The target was the prophage maintenance system killer protein from Enterococcus.

Target sequence: MTIYLTAKDIIRTNAKVISRFSEGETIGVKEAHSLDMTIKQPSQAVFEKELYPTIYDKASILVINLVTKRPFHNGNKRTAFVAKITFLELNGYTTSFSQQEAIHFILDITVIDTPTT

Starting nanobody, numbered sequentially along the chain: DVQLVESGGGSVQAGGSLRLSCAASGKTYSISAMGWFRQAPGKEREGVAAGLELLDRTYYADSVKGRFTVSLDNAENTVYLQMNSLKPEDTALYYCAAKRTALPPYLIPGKYDYWGQGTQVTVSS

Here is the predicted structure of the unmutated complex.
């Protein structure tokens, strides 16, 4: 039985990502409808057949929606990365990163990519 | 690494309440879950309650559901156990533990990476 992330789960993930990597950036949902669609699509089925049948298909569409629909003010890409790992681990699938290691990996990338003033 | 320090243990009469706290320090960014475990004399350590750091998800042993509440303070890396309606069978040494991954299960001692030294809870008749 697949355990899906809720809107509350992803909102908390975004808040944590912003707090750790992007102090001062606005936390929170920019587009509530986009977030609702993002969390519902991995479990979507047509004619009693799941559109995303494997755990990796579900994780992929979750990430794609967060990156492309951008439901948050900030941190959509970082939230997508952490949410993917969290979703996989919650369902018992090991990854190359733990969720906390993913958070630190994103921090290192963000520091490197910080624009010059 | 991670250090865990429990507090709030003590003696109470049946029907009473206690609140345990566990503060994590050190490399706390490596913690994905925190939990409470207990060991009564002559028994094996058992899971009581646990919570995920990033997700608002909590898990309870059947014997404590409805009586105990676990909560995490995300900002402080602190986990609490509110114990209400205490019974003599709740008497045990209570341990705080932390887990590096969000991989289930969450109430199995062997899945936890860091442990506190424990705090005694004694419930008298």

All structures and effects described here were computed predictions, and none was confirmed by experiment.

## Mutant 1: position 104

Changing proline 104 to leucine in the binder's CDR3 was predicted to diminish binding. The proline had only grazed target Glu89, Leu90 and Gly92, yet with leucine the binder could not be placed reliably. Its rigid ring may have mattered for the shape of the loop.

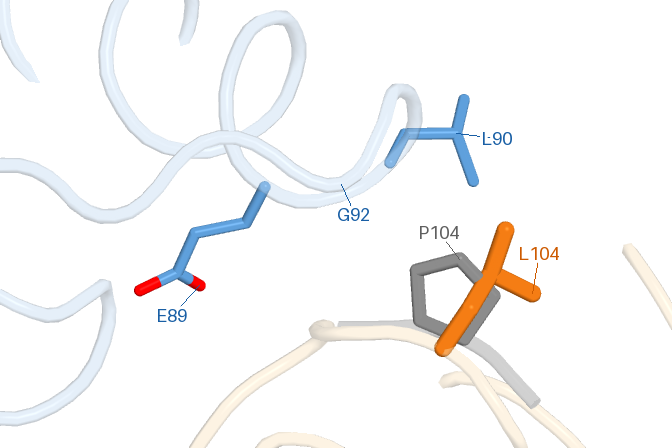
Proline 104 to leucine near target Glu89, Leu90 and Gly92, with the old side chain gray, the new one orange and target residues blue. Each close-up shows one of several predicted models, with close polar atoms joined by dashes; the discussion ignores those that don't recur across predictions.

## Mutant 2: positions 33 and 103

Alanine 33 to valine in CDR1, with leucine 103 to threonine in CDR3, left predicted affinity about level. Neither residue at 33 made a lasting target contact. Threonine kept leucine's packing against target Glu89 and Gly92 but lost Thr94. The pair was not retained.

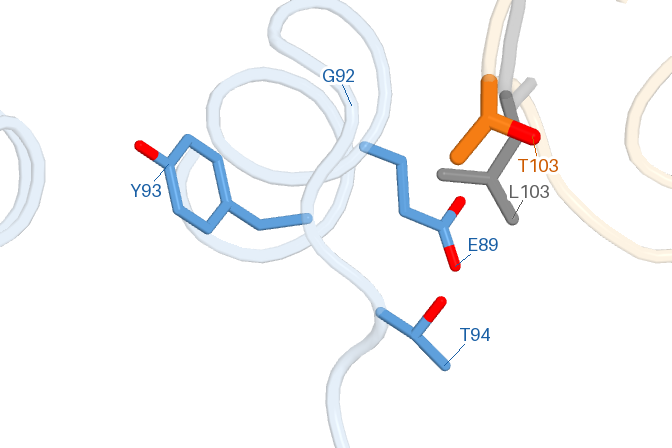
Leucine 103 to threonine beside target Glu89, Gly92, Tyr93 and Thr94.

## Mutant 3: positions 53 and 104

With glutamate 53 to glycine in CDR2 and proline 104 to aspartate, predicted affinity fell sharply. No dependable complex emerged. Glutamate had formed a salt bridge with target Lys16 and a backbone hydrogen bond to target Arg12. Losing its charge, loosening either loop, or placing an acid near target Glu89 could each have contributed.

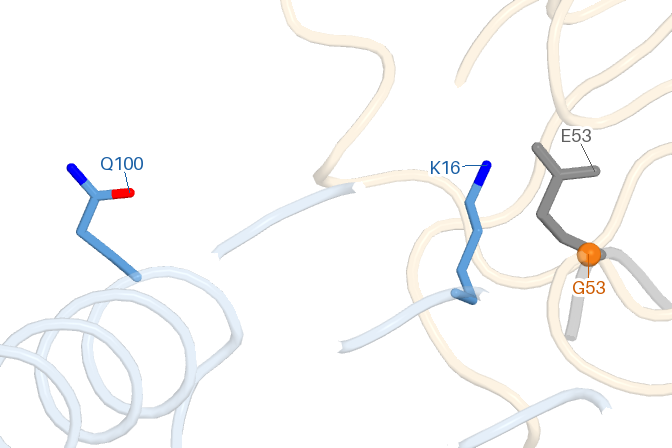
Glutamate 53 to glycine, shown with target Lys16 and Gln100.

## Mutant 4: position 30

Serine 30 to isoleucine in CDR1 was predicted to boost binding, and this mutant became the working design. Both residues merely brushed target Gln100, so the benefit was probably indirect. Binder Ala102 and Leu103 gained packing against target Gln99 and Tyr93, respectively, while framework Asn74 lost its hydrogen bond to target Arg12.

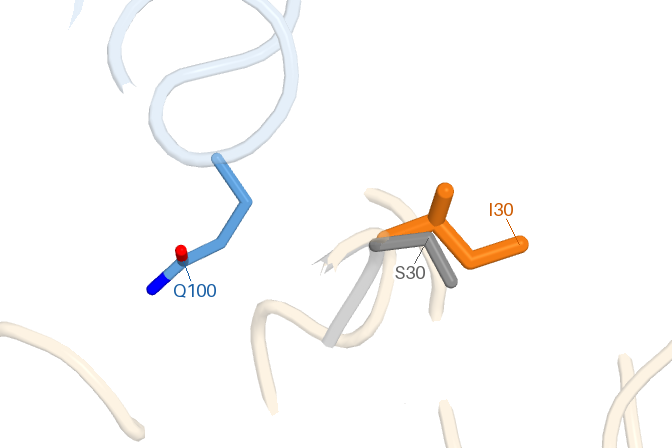
Serine 30 to isoleucine next to target Gln100.

## Mutant 5: position 104

On changing proline 104 to histidine, predicted affinity fell. In the working design, proline rested against target Leu90 and Gly92, whereas histidine made a backbone-to-backbone hydrogen bond with target Glu89. That bond apparently did not make up for the ring's fit or rigidity.

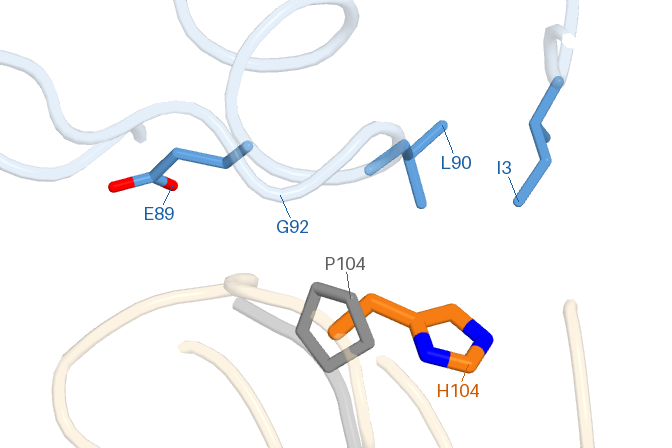
Proline 104 to histidine among target Ile3, Glu89, Leu90 and Gly92.

## Mutant 6: positions 33 and 103

Together, alanine 33 to valine and leucine 103 to arginine were predicted to boost binding, and both entered the working design. Arginine preserved packing against target Glu89, Gly92 and Tyr93, reached Thr94 and formed a salt bridge with Glu89, although binder Pro104 lost its Gly92 contact. A long chain with a positive tip suited this site and seemed the likelier contributor, since position 33 still had no steady contact. Valine's share was not isolated.

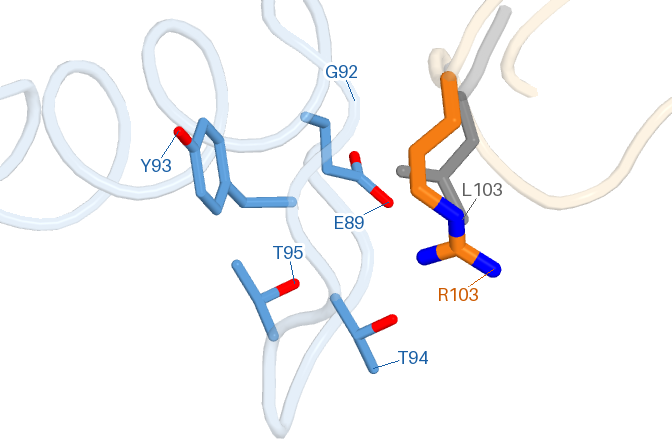
Leucine 103 to arginine, with target Glu89 and Gly92 through Thr95.

## Mutant 7: position 54

Leucine 54 to isoleucine in CDR2 lowered predicted affinity. Isoleucine kept the backbone hydrogen bond to target Arg12 and the packing against target Lys16, Gln99 and Ile103, and added Gln100. Binder Ile31 gained a backbone hydrogen bond to that glutamine, while binder Ala102 lost contact with target Gln99. These exchanges did not clearly explain the decline.

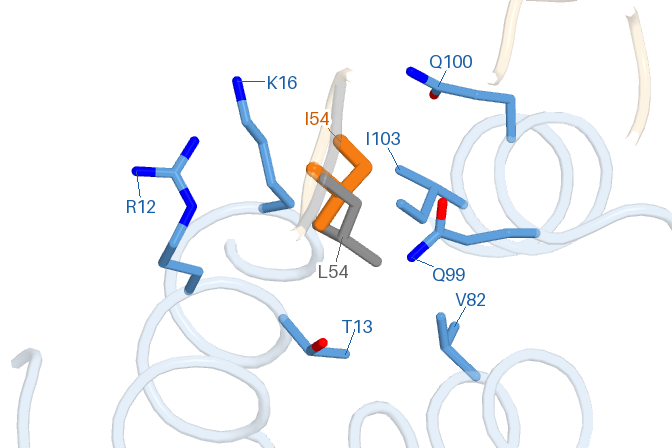
Leucine 54 to isoleucine amid target residues including Arg12, Lys16, Gln99, Gln100 and Ile103.

## Mutant 8: positions 32 and 103

Combining serine 32 to histidine in CDR1 with arginine 103 to tyrosine was predicted to diminish binding greatly. The binder's placement became uncertain. Tyrosine could not reproduce arginine's salt bridge to target Glu89, and histidine may have crowded target Ser98, Gln99 and Gln100, which serine had only skimmed. The two effects could not be separated.

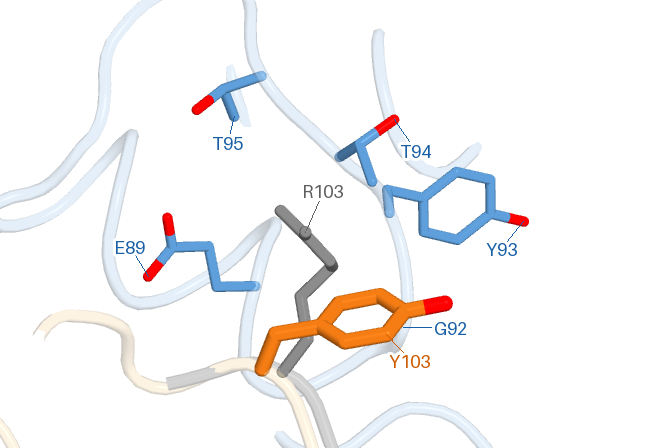
Arginine 103 to tyrosine near target Glu89 and Gly92 through Thr95.

## Mutant 9: position 57

After arginine 57 to tyrosine in CDR2, predicted affinity was essentially unchanged. Arginine had hydrogen-bonded to the backbone of target Tyr4 and formed a salt bridge with target Asp9. Tyrosine instead hydrogen-bonded to Asp9 and lay against it and target Leu90, while binder Asp56 lost packing against target Lys8 and Arg12. Gains and losses seemed to cancel, and the working design kept arginine.

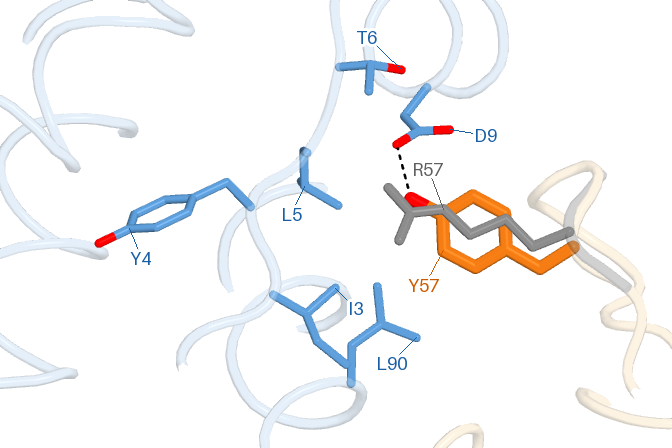
Arginine 57 to tyrosine beside target Ile3 through Thr6, Asp9 and Leu90.

## Mutant 10: position 57

Arginine 57 to aspartate caused a steep fall in predicted affinity, and no trustworthy binding geometry was found. The mutation put a short acidic side chain where a positive one had paired with target Asp9, probably turning attraction into repulsion.

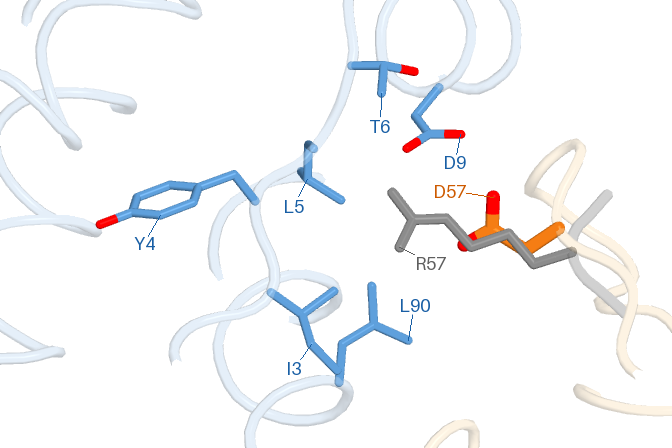
Arginine 57 to aspartate, with target residues including Tyr4, Asp9 and Leu90.

## Mutant 11: positions 30 and 31

In CDR1, isoleucine 30 to proline plus isoleucine 31 to lysine was predicted to diminish binding severely. Both isoleucines had lightly touched target Gln100; proline packed against it, while lysine remained peripheral. Binder Arg100 and Ala102 gained backbone hydrogen bonds to target Ser98 and Glu89, but binder Tyr29, Leu54 and Leu55 lost packing against target His104, Ile103 and Leu90, respectively. Either mutation may have reshaped the loop and disturbed neighbouring CDR2.

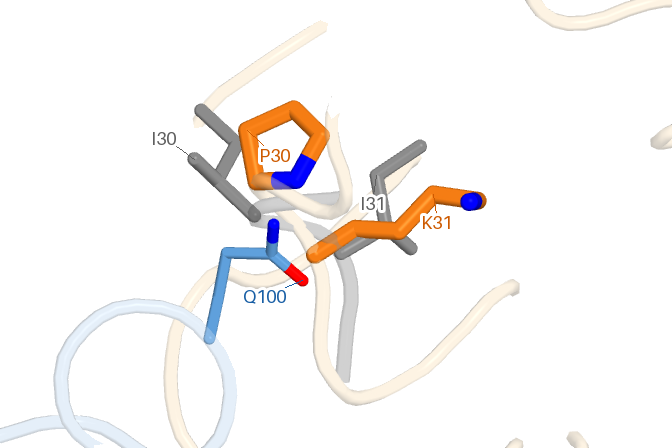
Isoleucine 30 to proline and isoleucine 31 to lysine near target Gln100.

## Mutant 12: position 104

Proline 104 to isoleucine reduced predicted affinity. Isoleucine extended proline's packing from target Leu90 to Asn91 and Gly92 and made a backbone hydrogen bond with target Glu89, as did binder Ala102. Binder Tyr29 also reached target Phe105. However, binder Arg103 lost its salt bridge to target Glu89 and its contact with Thr94. As with leucine and histidine, the result suggested that proline held CDR3 in a favourable shape.

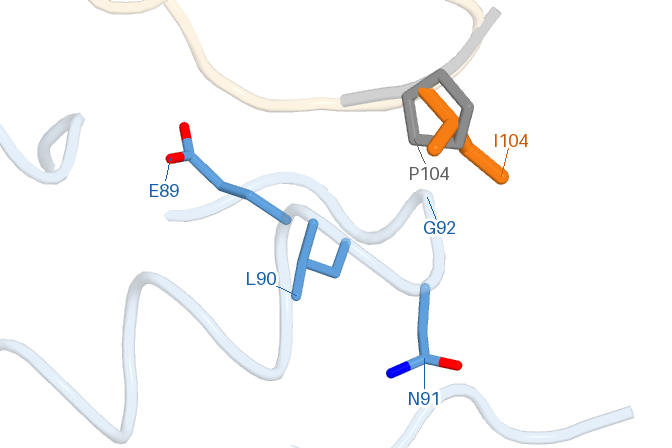
Proline 104 to isoleucine alongside target Glu89, Leu90, Asn91 and Gly92.

## Mutant 13: position 103

Arginine 103 to serine was predicted to diminish binding. Serine offered a hydrogen bond to the backbone of target Glu89 in place of arginine's salt bridge and its packing across target Glu89, Gly92, Tyr93 and Thr94. This single mutation supported a role for arginine itself, whether through reach, charge or both.

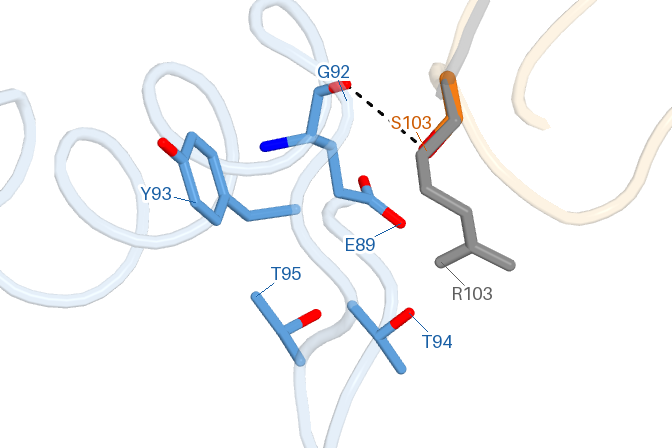
Arginine 103 to serine, shown with target Glu89 and Gly92 through Thr95.

## Mutant 14: position 54

With leucine 54 to tyrosine, predicted affinity rose, and the mutation joined the working design. Among leucine's target partners, tyrosine kept Lys16 but left Arg12, Gln99 and Ile103. It made backbone hydrogen bonds with target Thr13, packed against target Val17, Arg20 and Val82, and hydrogen-bonded to Arg20. An aromatic ring with a polar tip plausibly suited this mix of valines and long basic side chains.

The surrounding interface shifted too. Binder Tyr29 moved from target His104 to Phe21, and binder Thr28 and Leu52 gained backbone hydrogen bonds to target Arg20 and Arg12, respectively. Salt bridges from binder Asp56 to target Lys8 and from binder Arg100 to target Glu101 were lost.

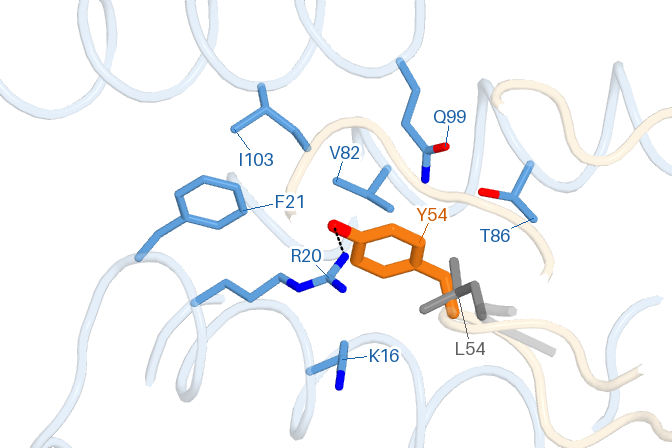
Leucine 54 to tyrosine among target residues including Lys16, Arg20, Val82, Gln99 and Ile103.

## Mutant 15: position 57

Arginine 57 to tyrosine, now made alongside binder Tyr54, was predicted to diminish binding greatly. As in mutant 9, the bond to the target's Tyr4 backbone and the salt bridge with its Asp9 gave way to a hydrogen bond with Asp9 and packing against Asp9 and Leu90. These contacts did not explain the different outcome, though the shifted interface may have depended more on arginine.

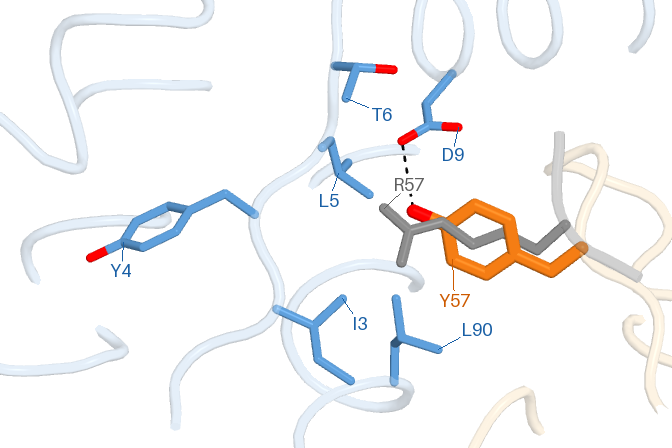
Arginine 57 to tyrosine near target Ile3 through Thr6, Asp9 and Leu90.

## The final design and what the predictions favoured

Mutant 14 was the best design, with predicted affinity far above that of the starting nanobody. It carried serine 30 to isoleucine, alanine 33 to valine, leucine 54 to tyrosine and leucine 103 to arginine.

Final sequence: DVQLVESGGGSVQAGGSLRLSCAASGKTYIISVMGWFRQAPGKEREGVAAGLEYLDRTYYADSVKGRFTVSLDNAENTVYLQMNSLKPEDTALYYCAAKRTARPPYLIPGKYDYWGQGTQVTVSS

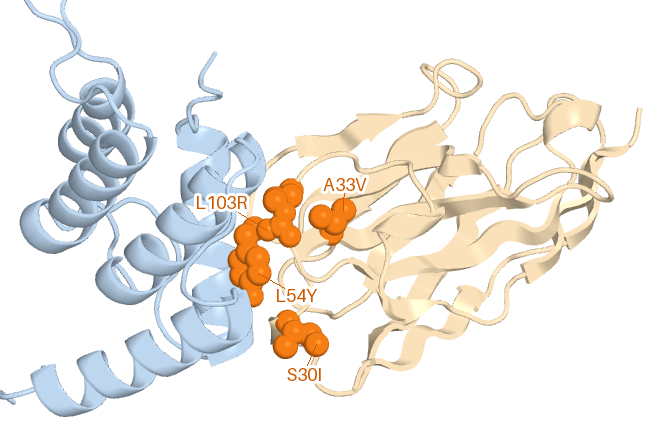
The final complex, with the target pale blue, the binder pale orange and side chains that differ from the start as orange spheres.

The predictions favoured an interface centred on CDR2. Acidic Glu53 paired with target Lys16 and Arg20, aromatic Tyr54 lay along the same helix, hydrophobic Leu55 met target Leu5, Asp9 and Thr86, and basic Arg57 held target Asp9 and the Tyr4 backbone. Of these binder positions, only 54 and 57 were varied alone.

In CDR3, the predictions preferred rigid proline at 104, against target Leu90, and long arginine at 103, across target Glu89, Gly92 and Tyr93. That arginine's salt bridge was not among the final contacts, so its reach may have mattered as much as its charge. In CDR1, they preferred isoleucine to serine at 30.

They argued against replacing binder Pro104, shortening Arg103 to serine, or placing isoleucine at 54 or aspartate at 57. Tyrosine at 57 was also disfavoured once Tyr54 was present. Binder Gly53, His32, Tyr103, Pro30 and Lys31 remained suspect, although each appeared only in a double mutant.